Researcher: The target is methylmalonyl-CoA epimerase: MSSEHLVPGHLLVAIDHVGIAVPDLDDALEFYARVFGLQSVHEEVNEEQGVREAMLAVGDSGSCIQLLAPLDDSSTIAKFLDRNGPGIQQLAYRVTDIDAVSATLRERGVRLLYDAPKRGTSDSRVNFVHPKDAGGVLVELVEPATDPH

The starting design is a 73-residue minibinder: SKKKLTKKEMREVMMDQMDDAAEYAEENGIDLDVDEFFNDAVDDIEDNLRKHGLGSMTEDQIKLFVLFLIVAL

Modelled complex:
Amino acid sequence: MSSEHLVPGHLLVAIDHVGIAVPDLDDALEFYARVFGLQSVHEEVNEEQGVREAMLAVGDSGSCIQLLAPLDDSSTIAKFLDRNGPGIQQLAYRVTDIDAVSATLRERGVRLLYDAPKRGTSDSRVNFVHPKDAGGVLVELVEPATDPH
Amino acid sequence: SKKKLTKKEMREVMMDQMDDAAEYAEENGIDLDVDEFFNDAVDDIEDNLRKHGLGSMTEDQIKLFVLFLIVAL
Repeated sequence: MSSEHLVPGHLLVAIDHVGIAVPDLDDALEFYARVFGLQSVHEEVNEEQGVREAMLAVGDSGSCIQLLAPLDDSSTIAKFLDRNGPGIQQLAYRVTDIDAVSATLRERGVRLLYDAPKRGTSDSRVNFVHPKDAGGVLVELVEPATDPH
Repeated sequence: SKKKLTKKEMREVMMDQMDDAAEYAEENGIDLDVDEFFNDAVDDIEDNLRKHGLGSMTEDQIKLFVLFLIVAL
């Protein structure tokens, strides 16, 4: 027994963001504003990961470019840059129901990083897919907050 | 998972991820010395904590840190 409306793909509703490792956040912000006309709508520092980041809105789509810069050479992003140079570090899907998506992925043998979703930006709920189970790409799942304030 | 971990607890969480690192390396044709990767990851975490005035990290923060190191391979 199969039904199209039970397919977990309809729960993936958009690309939420593409994370890009860059050596210097201010230089990258200038470049994206000048070359592509993209402006930062959110910036933050994550000292635990050693990362400074900015989210650049892409039109009215709701999708963002996430710029990820190291705070210093202890950063996971610094290690990425040393081995790979600047480039796409992660892809995030926006989901309507992260619990349903997670259950379906686990049924298919896909491993997730967290046992339960964790709080992300703007009261979102997030998890990550192990890259071996995501075709070698770091995949984030983002469920936006449902209660507009 | 929201609890800040002792150094011993952090190492235990990291050890649990080493199978993931080895699997990723094998699938991508990377010749990984898992013991060296583990020790380097410990040093990176401890250096990050020191440089940013942090005492420790939660289990989830360690998991994400190591995952980002794995995909940097």

How does it sit?

Modeller: Every structure and outcome here is a prediction, untested by experiment. The binder's third helix lays Leu64, Phe65, Leu67, Phe68 and Val71 across a largely nonpolar target surface including Thr76, Leu113, Phe128, Pro131 and Leu138. Its second helix meets the target's Glu47, Glu48 and Leu71 to Ser74, while its first offers acids to the target's Arg111 and Lys132.

Researcher: Take that as the template, the best design so far. What about D44E and D47E? Binder Asp44 pairs with target Lys79, and Asp47 touches target Ser74, near the like-charged Asp73.

Modeller: Predicted binding is essentially unchanged, so the template stays. Both glutamates keep the charge, and the salt bridge and Ser74 contact survive.

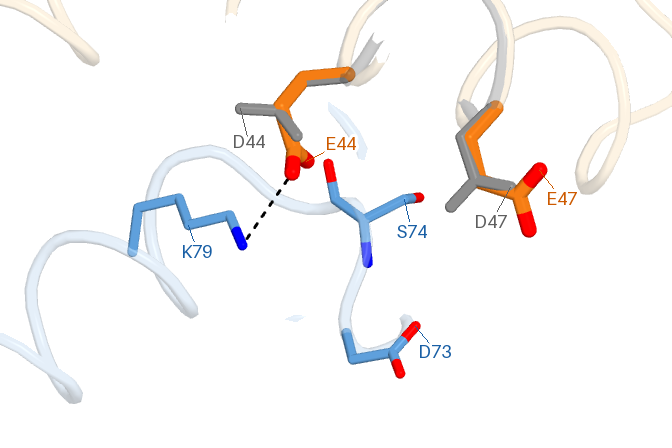
D44E and D47E near Asp73, Ser74 and Lys79, with old side chains gray, new ones orange and target residues blue. Dashes in these pictures mark polar contacts in a single prediction; the text follows the consensus of the predictions, so the two can differ.

Researcher: And F68T with L69E? Both originals touch target Thr76, with Phe68 also reaching Leu138 and Leu69 reaching Lys79.

Modeller: This candidate is predicted to weaken binding. Both replacements keep only Thr76, and binder Leu67 loses target Phe128. Polar side chains probably cover this surface poorly.

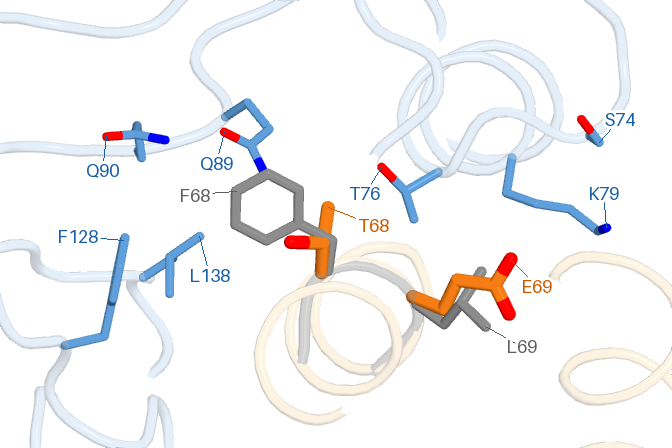
F68T and L69E with target Thr76, Lys79 and Leu138.

Researcher: Y24R and L67F? Tyr24 rests on target Pro131, and Leu67 nestles among Leu113, Phe128, Pro131 and Leu138.

Modeller: They are predicted to destabilize the complex greatly, leaving no reliable pose. A ring may crowd the leucine's site, or arginine may suit the proline poorly.

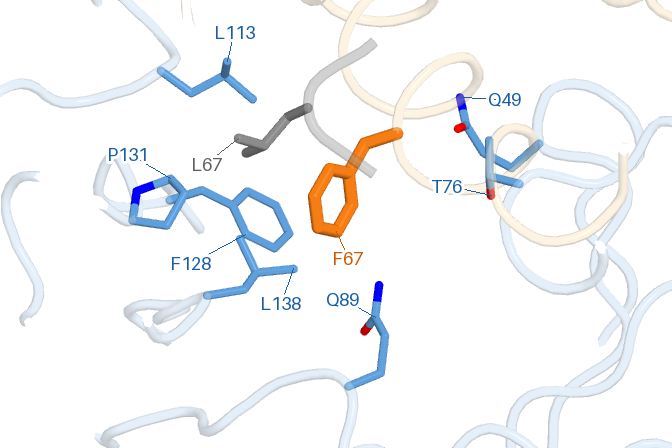
L67F overlaid on the template's pose, among target Leu113, Phe128, Pro131 and Leu138.

Researcher: Suppose we combine K4R, N48D, F68K and L69I. Lys4 has no steady partner, Asn48 hydrogen-bonds to the target's Ser74 and Glu47–Glu48 backbone, and Phe68 and Leu69 share target Thr76.

Modeller: Binding is predicted to weaken sharply. Binder Asp48 and Ile69 only graze the target, and Lys68 misses Leu138. Aspartate lacks asparagine's hydrogen-bond donor and brings negative charge to an acidic patch, which may contribute.

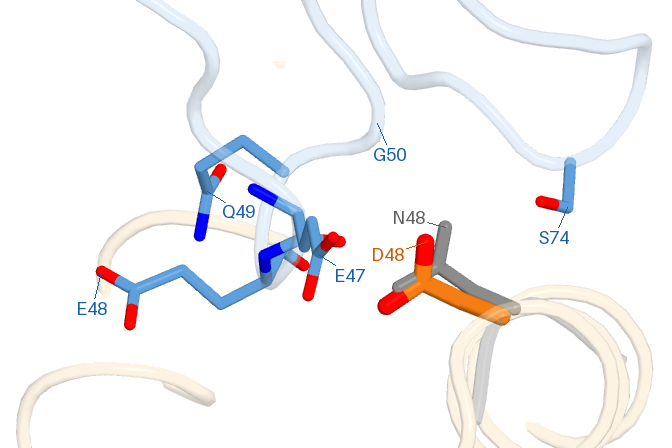
N48D beside target Glu47, Glu48 and Ser74.

Researcher: How about L64F and F65Y? Leu64 touches target Gln49, Leu113 and Phe128, and Phe65 touches Gln49 and Thr76.

Modeller: The pair is predicted to destabilize the complex. Tyr65 adds a hydrogen bond to the target's Ser74 backbone, but Phe64 loses Leu113. The nonpolar fit may matter more than the added bond.

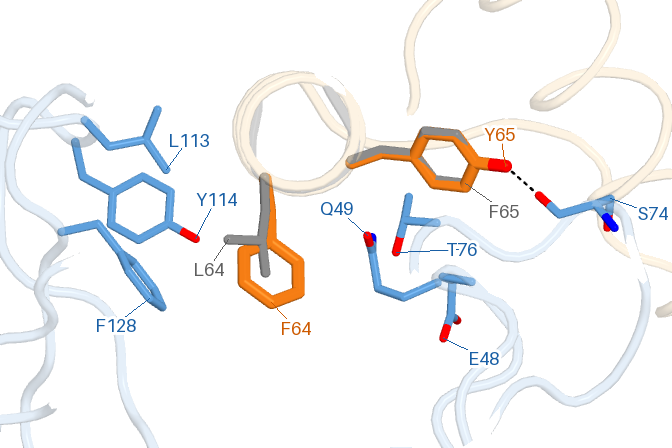
L64F and F65Y with target Gln49, Ser74, Thr76, Leu113 and Phe128.

Researcher: What of E27D and D44L? Glu27 leans on target Lys132, and Asp44 has its salt bridge to Lys79.

Modeller: These are predicted to strengthen binding, and both enter the template. Asp27 only brushes Lys132, while Leu44 packs against target Ser74 and Lys79. Covering lysine's hydrocarbon stem may be worth more than an exposed salt bridge, though neither mutation appears alone.

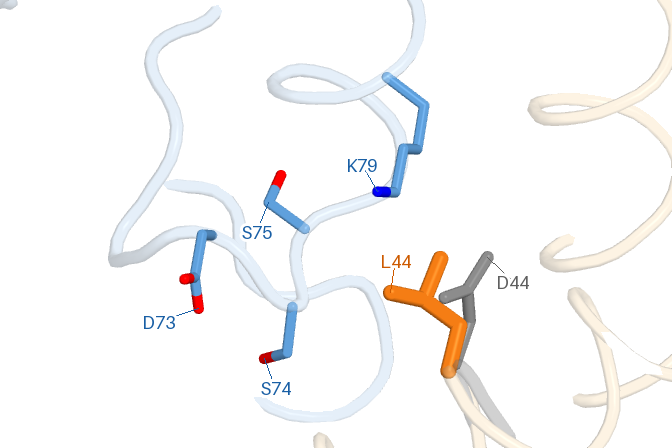
D44L beside target Ser74 and Lys79.

Researcher: D47K and H52R? Binder Asp47 lies near target Asp73, and His52 hydrogen-bonds to target Asp72 and the Glu47 backbone.

Modeller: The predicted stability holds about level, and neither is kept. Binder Lys47 pairs with Asp73 and Arg52 with Asp72, but the backbone bond goes. Matching charges bring no net gain here.

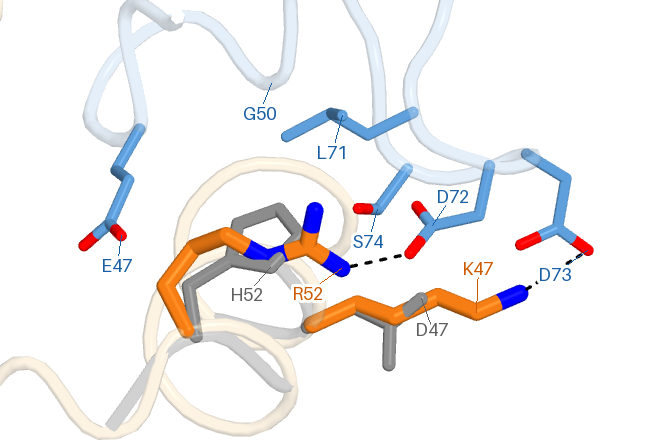
D47K and H52R facing target Glu47, Asp72 and Asp73.

Researcher: And those two plus N48F and L54M? Asn48 bonds to target Glu47 and Ser74, and Leu54 lies against Glu47 and Glu48.

Modeller: That combination is predicted to weaken binding. Binder Phe48 packs without hydrogen bonds, Met54 loses steady contact, and Met57 and Gln61 come off target Glu48. Since the shared pair is neutral, N48F, L54M or both probably bear the cost.

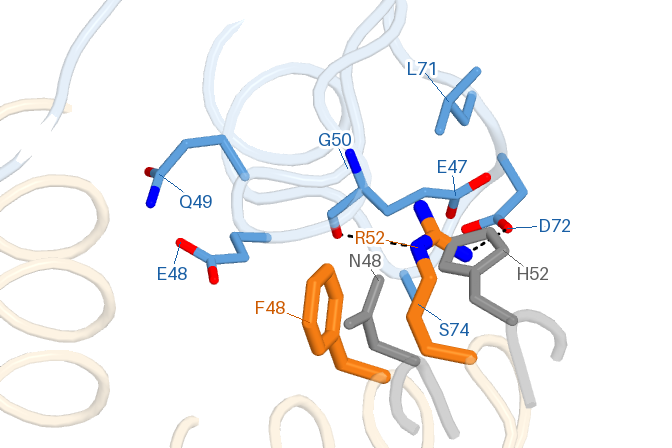
H52R and N48F with target Glu47, Glu48, Asp72 and Ser74.

Researcher: Consider Y24F, L54H, M57R and Q61Y. Tyr24 touches target Pro131, and the other three gather around target Glu48.

Modeller: A large destabilization is predicted, with no dependable placement. Replacing so much of the packing around Glu48 may be responsible, but the effects can't be separated.

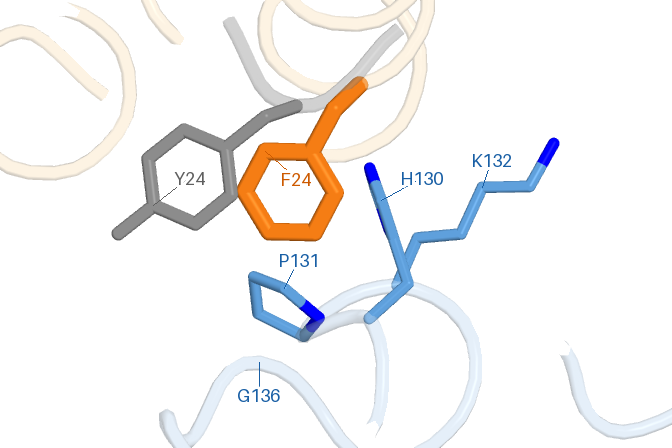
Y24F overlaid on the template's pose, near target Pro131 and Gly136.

Researcher: D60N with L64F? Asp60 touches target Tyr114 and pairs with Lys118, while Leu64 sits against Leu113 and Phe128.

Modeller: They are predicted to weaken binding severely, and the pose is uncertain. Asparagine cannot form that salt bridge, which may compound a poor fit at binder position 64.

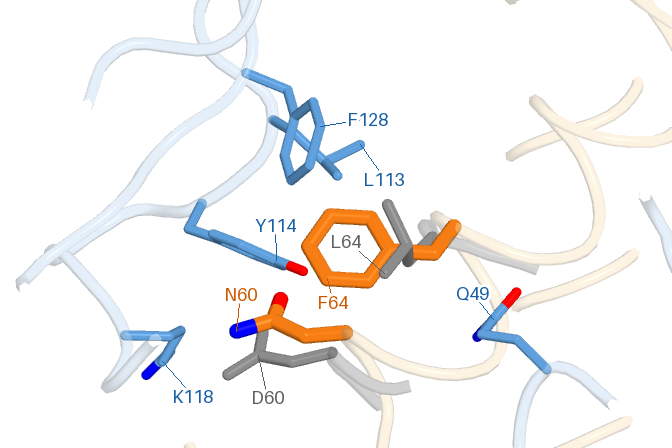
D60N and L64F overlaid on the template's pose, with target Leu113, Tyr114, Lys118 and Phe128.

Researcher: L54F and F68V? Leu54 contacts target Glu47 and Glu48, and Phe68 spans Thr76 and Leu138.

Modeller: The complex is predicted to be far less stable. Phe54 retains its partners, but Val68 misses Leu138, as threonine and lysine do. That suggests the ring's reach matters, beyond simply being nonpolar.

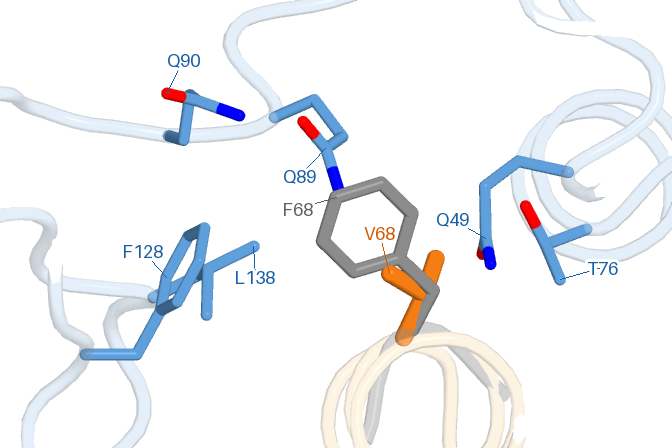
F68V with target Thr76 and Leu138.

Researcher: What happens with D20Q, K63W, F65T and L69S? Asp20 engages target Arg111 and His130, Lys63 touches Leu113, and Phe65 and Leu69 meet Thr76.

Modeller: They are predicted to destabilize the complex heavily, and no clear pose emerges. Removing a charge partner while shrinking nonpolar side chains is a plausible cause.

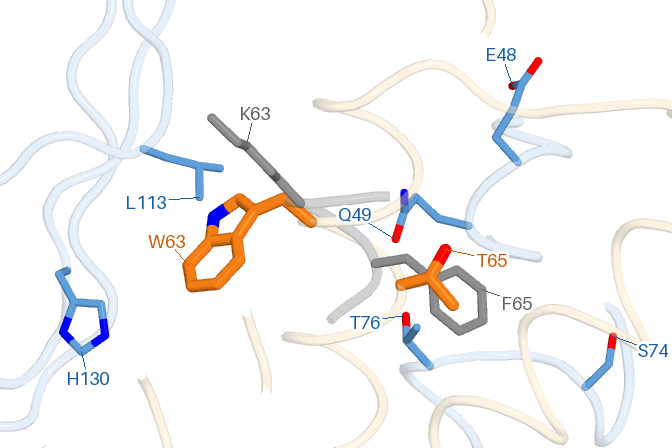
F65T and K63W overlaid on the template's pose, with target Gln49, Thr76 and Leu113.

Researcher: M57R and L64Y? Met57 rests on target Glu48, and Leu64 on Gln49, Leu113 and Phe128.

Modeller: Much weaker binding is predicted. Tyr64 keeps those neighbors and Arg57 bonds to the Glu48 backbone, yet binder Gln61 and Phe65 lose contacts with target Gln49. The new side chains may nudge the helix out of place.

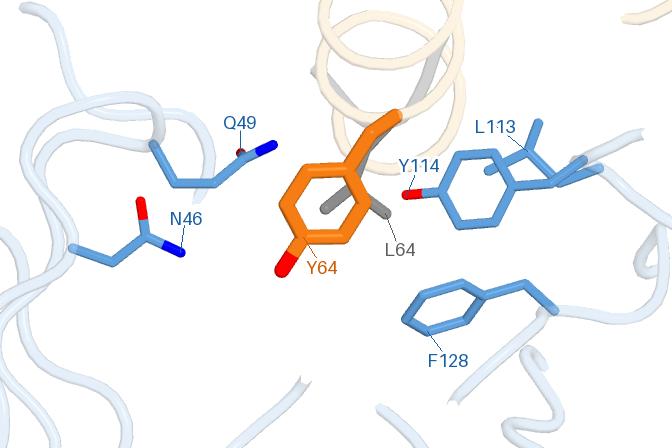
L64Y among target Gln49, Leu113 and Phe128.

Researcher: And D60N with F65L? Asp60 pairs with target Lys118, and Phe65 covers Gln49 and Thr76.

Modeller: These are predicted to weaken binding greatly, without a trustworthy pose. Both candidates carrying D60N fare this way, hinting that the charge matters, though the lost ring could contribute.

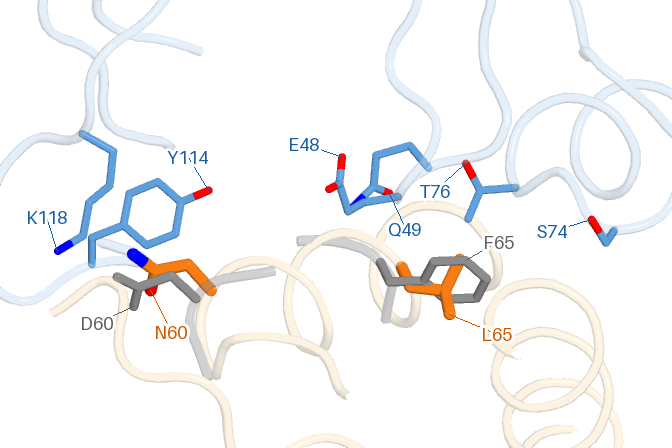
F65L and D60N overlaid on the template's pose, with target Gln49, Thr76 and Lys118.

Researcher: L44R, H52P, L67Y and L69I? Leu44 and Leu69 touch target Lys79, His52 bonds to Asp72, and Leu67 lies between Leu113 and Leu138.

Modeller: The prediction is a strongly destabilized complex of uncertain geometry. Proline may disrupt the second helix, arginine may repel Lys79, and tyrosine may crowd the leucine's site.

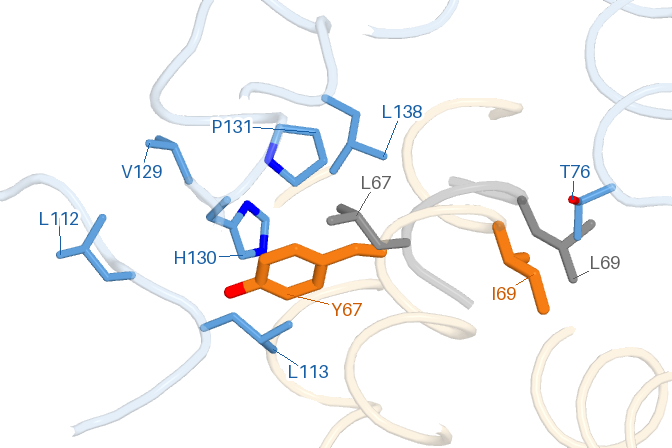
L67Y and L69I with target Thr76, Leu113, Pro131 and Leu138.

Researcher: How do E23S, K51L, M57L and L64M fare? Glu23 pairs with target Arg111 and Lys132, Lys51 with Asp73, Met57 touches Glu48, and Leu64 touches Phe128.

Modeller: Binding is predicted to weaken drastically, with no settled pose. Giving up salt bridges on both flanks could explain it, so methionine can't be judged separately.

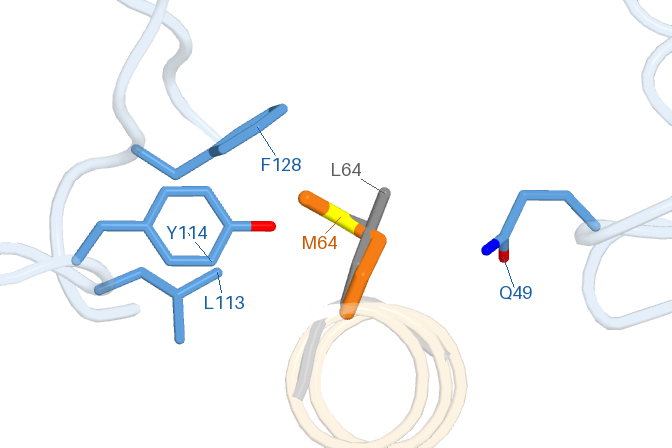
L64M with target Gln49, Leu113 and Phe128.

Researcher: N48D and L64I? Asn48 bonds to the target's Glu47 backbone and Ser74, and Leu64 reaches Gln49, Leu113 and Phe128.

Modeller: Together they are predicted to destabilize the complex substantially. Binder Asp48 keeps only Ser74, Ile64 loses Gln49, and binder Met57 leaves target Glu48. The missing donor and altered branching may both loosen this region.

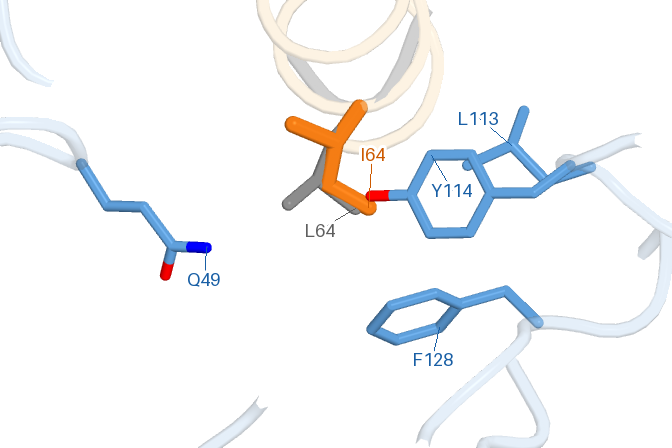
L64I with target Gln49, Leu113 and Phe128.

Researcher: What about D27F, N48L, L69V and L73F? Asp27 grazes target Lys132, Asn48 bonds to Glu47 and Ser74, Leu69 touches Thr76 and Lys79, and binder Leu73 skims Arg83 and Asn84.

Modeller: This candidate is predicted to weaken binding markedly and has no convincing pose. Leucine cannot supply asparagine's hydrogen bonds, one of several possible causes.

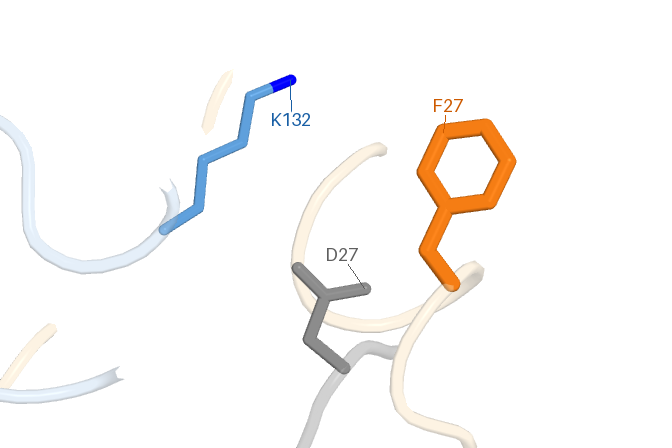
D27F overlaid on the template's pose, beside target Lys132.

Researcher: And N28Q, I45L, H52R and I62V? Only His52 has steady target partners, Glu47 and Asp72.

Modeller: The set is predicted to stabilize the complex and joins the template. Arg52 packs against target Glu47 and Leu71 and forms a salt bridge with Asp72. Gln28 just reaches target Gly136, while Leu45 and Val62 make no steady contact. H52R gives no gain alongside D47K, so the other mutations may help, perhaps through the binder's own fold. The contacts don't settle it.

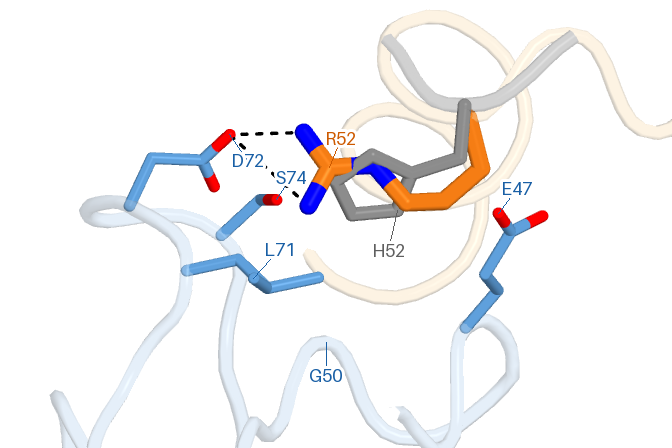
H52R with target Glu47, Leu71 and Asp72.

Researcher: Which design is best overall?

Modeller: That one, carrying E27D, N28Q, D44L, I45L, H52R and I62V. It is predicted to bind far more strongly than the start, with a confidently modelled interface.

Its sequence is: SKKKLTKKEMREVMMDQMDDAAEYAEDQGIDLDVDEFFNDAVDLLEDNLRKRGLGSMTEDQVKLFVLFLIVAL

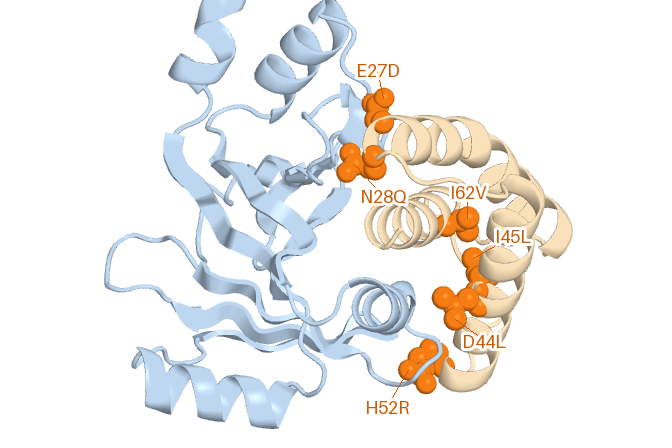
The final complex, with the target pale blue, the binder pale orange and side chains differing from the start as orange spheres.

Researcher: So what does this target want from a binder?

Modeller: The predictions favor a closely fitted nonpolar helix: binder Leu64 and Leu67 against target Leu113 and Phe128, Phe65 and Leu69 at Thr76, and Phe68 reaching Leu138. Around it, they favor acids at binder positions 20, 23 and 60 for target Arg111 and Lys118, and Lys51 and Arg52 for target Asp73 and Asp72. Binder Asn48 supplies hydrogen bonds, Leu54, Met57 and Gln61 surround target Glu48, and Leu44 suits the stem of target Lys79.

Since mutations always come in groups, individual preferences are inferences. Still, the predictions argue against rings at binder positions 64 and 67, smaller or charged residues at 68, an acid or nonpolar residue at 48, and removing the charge at 60.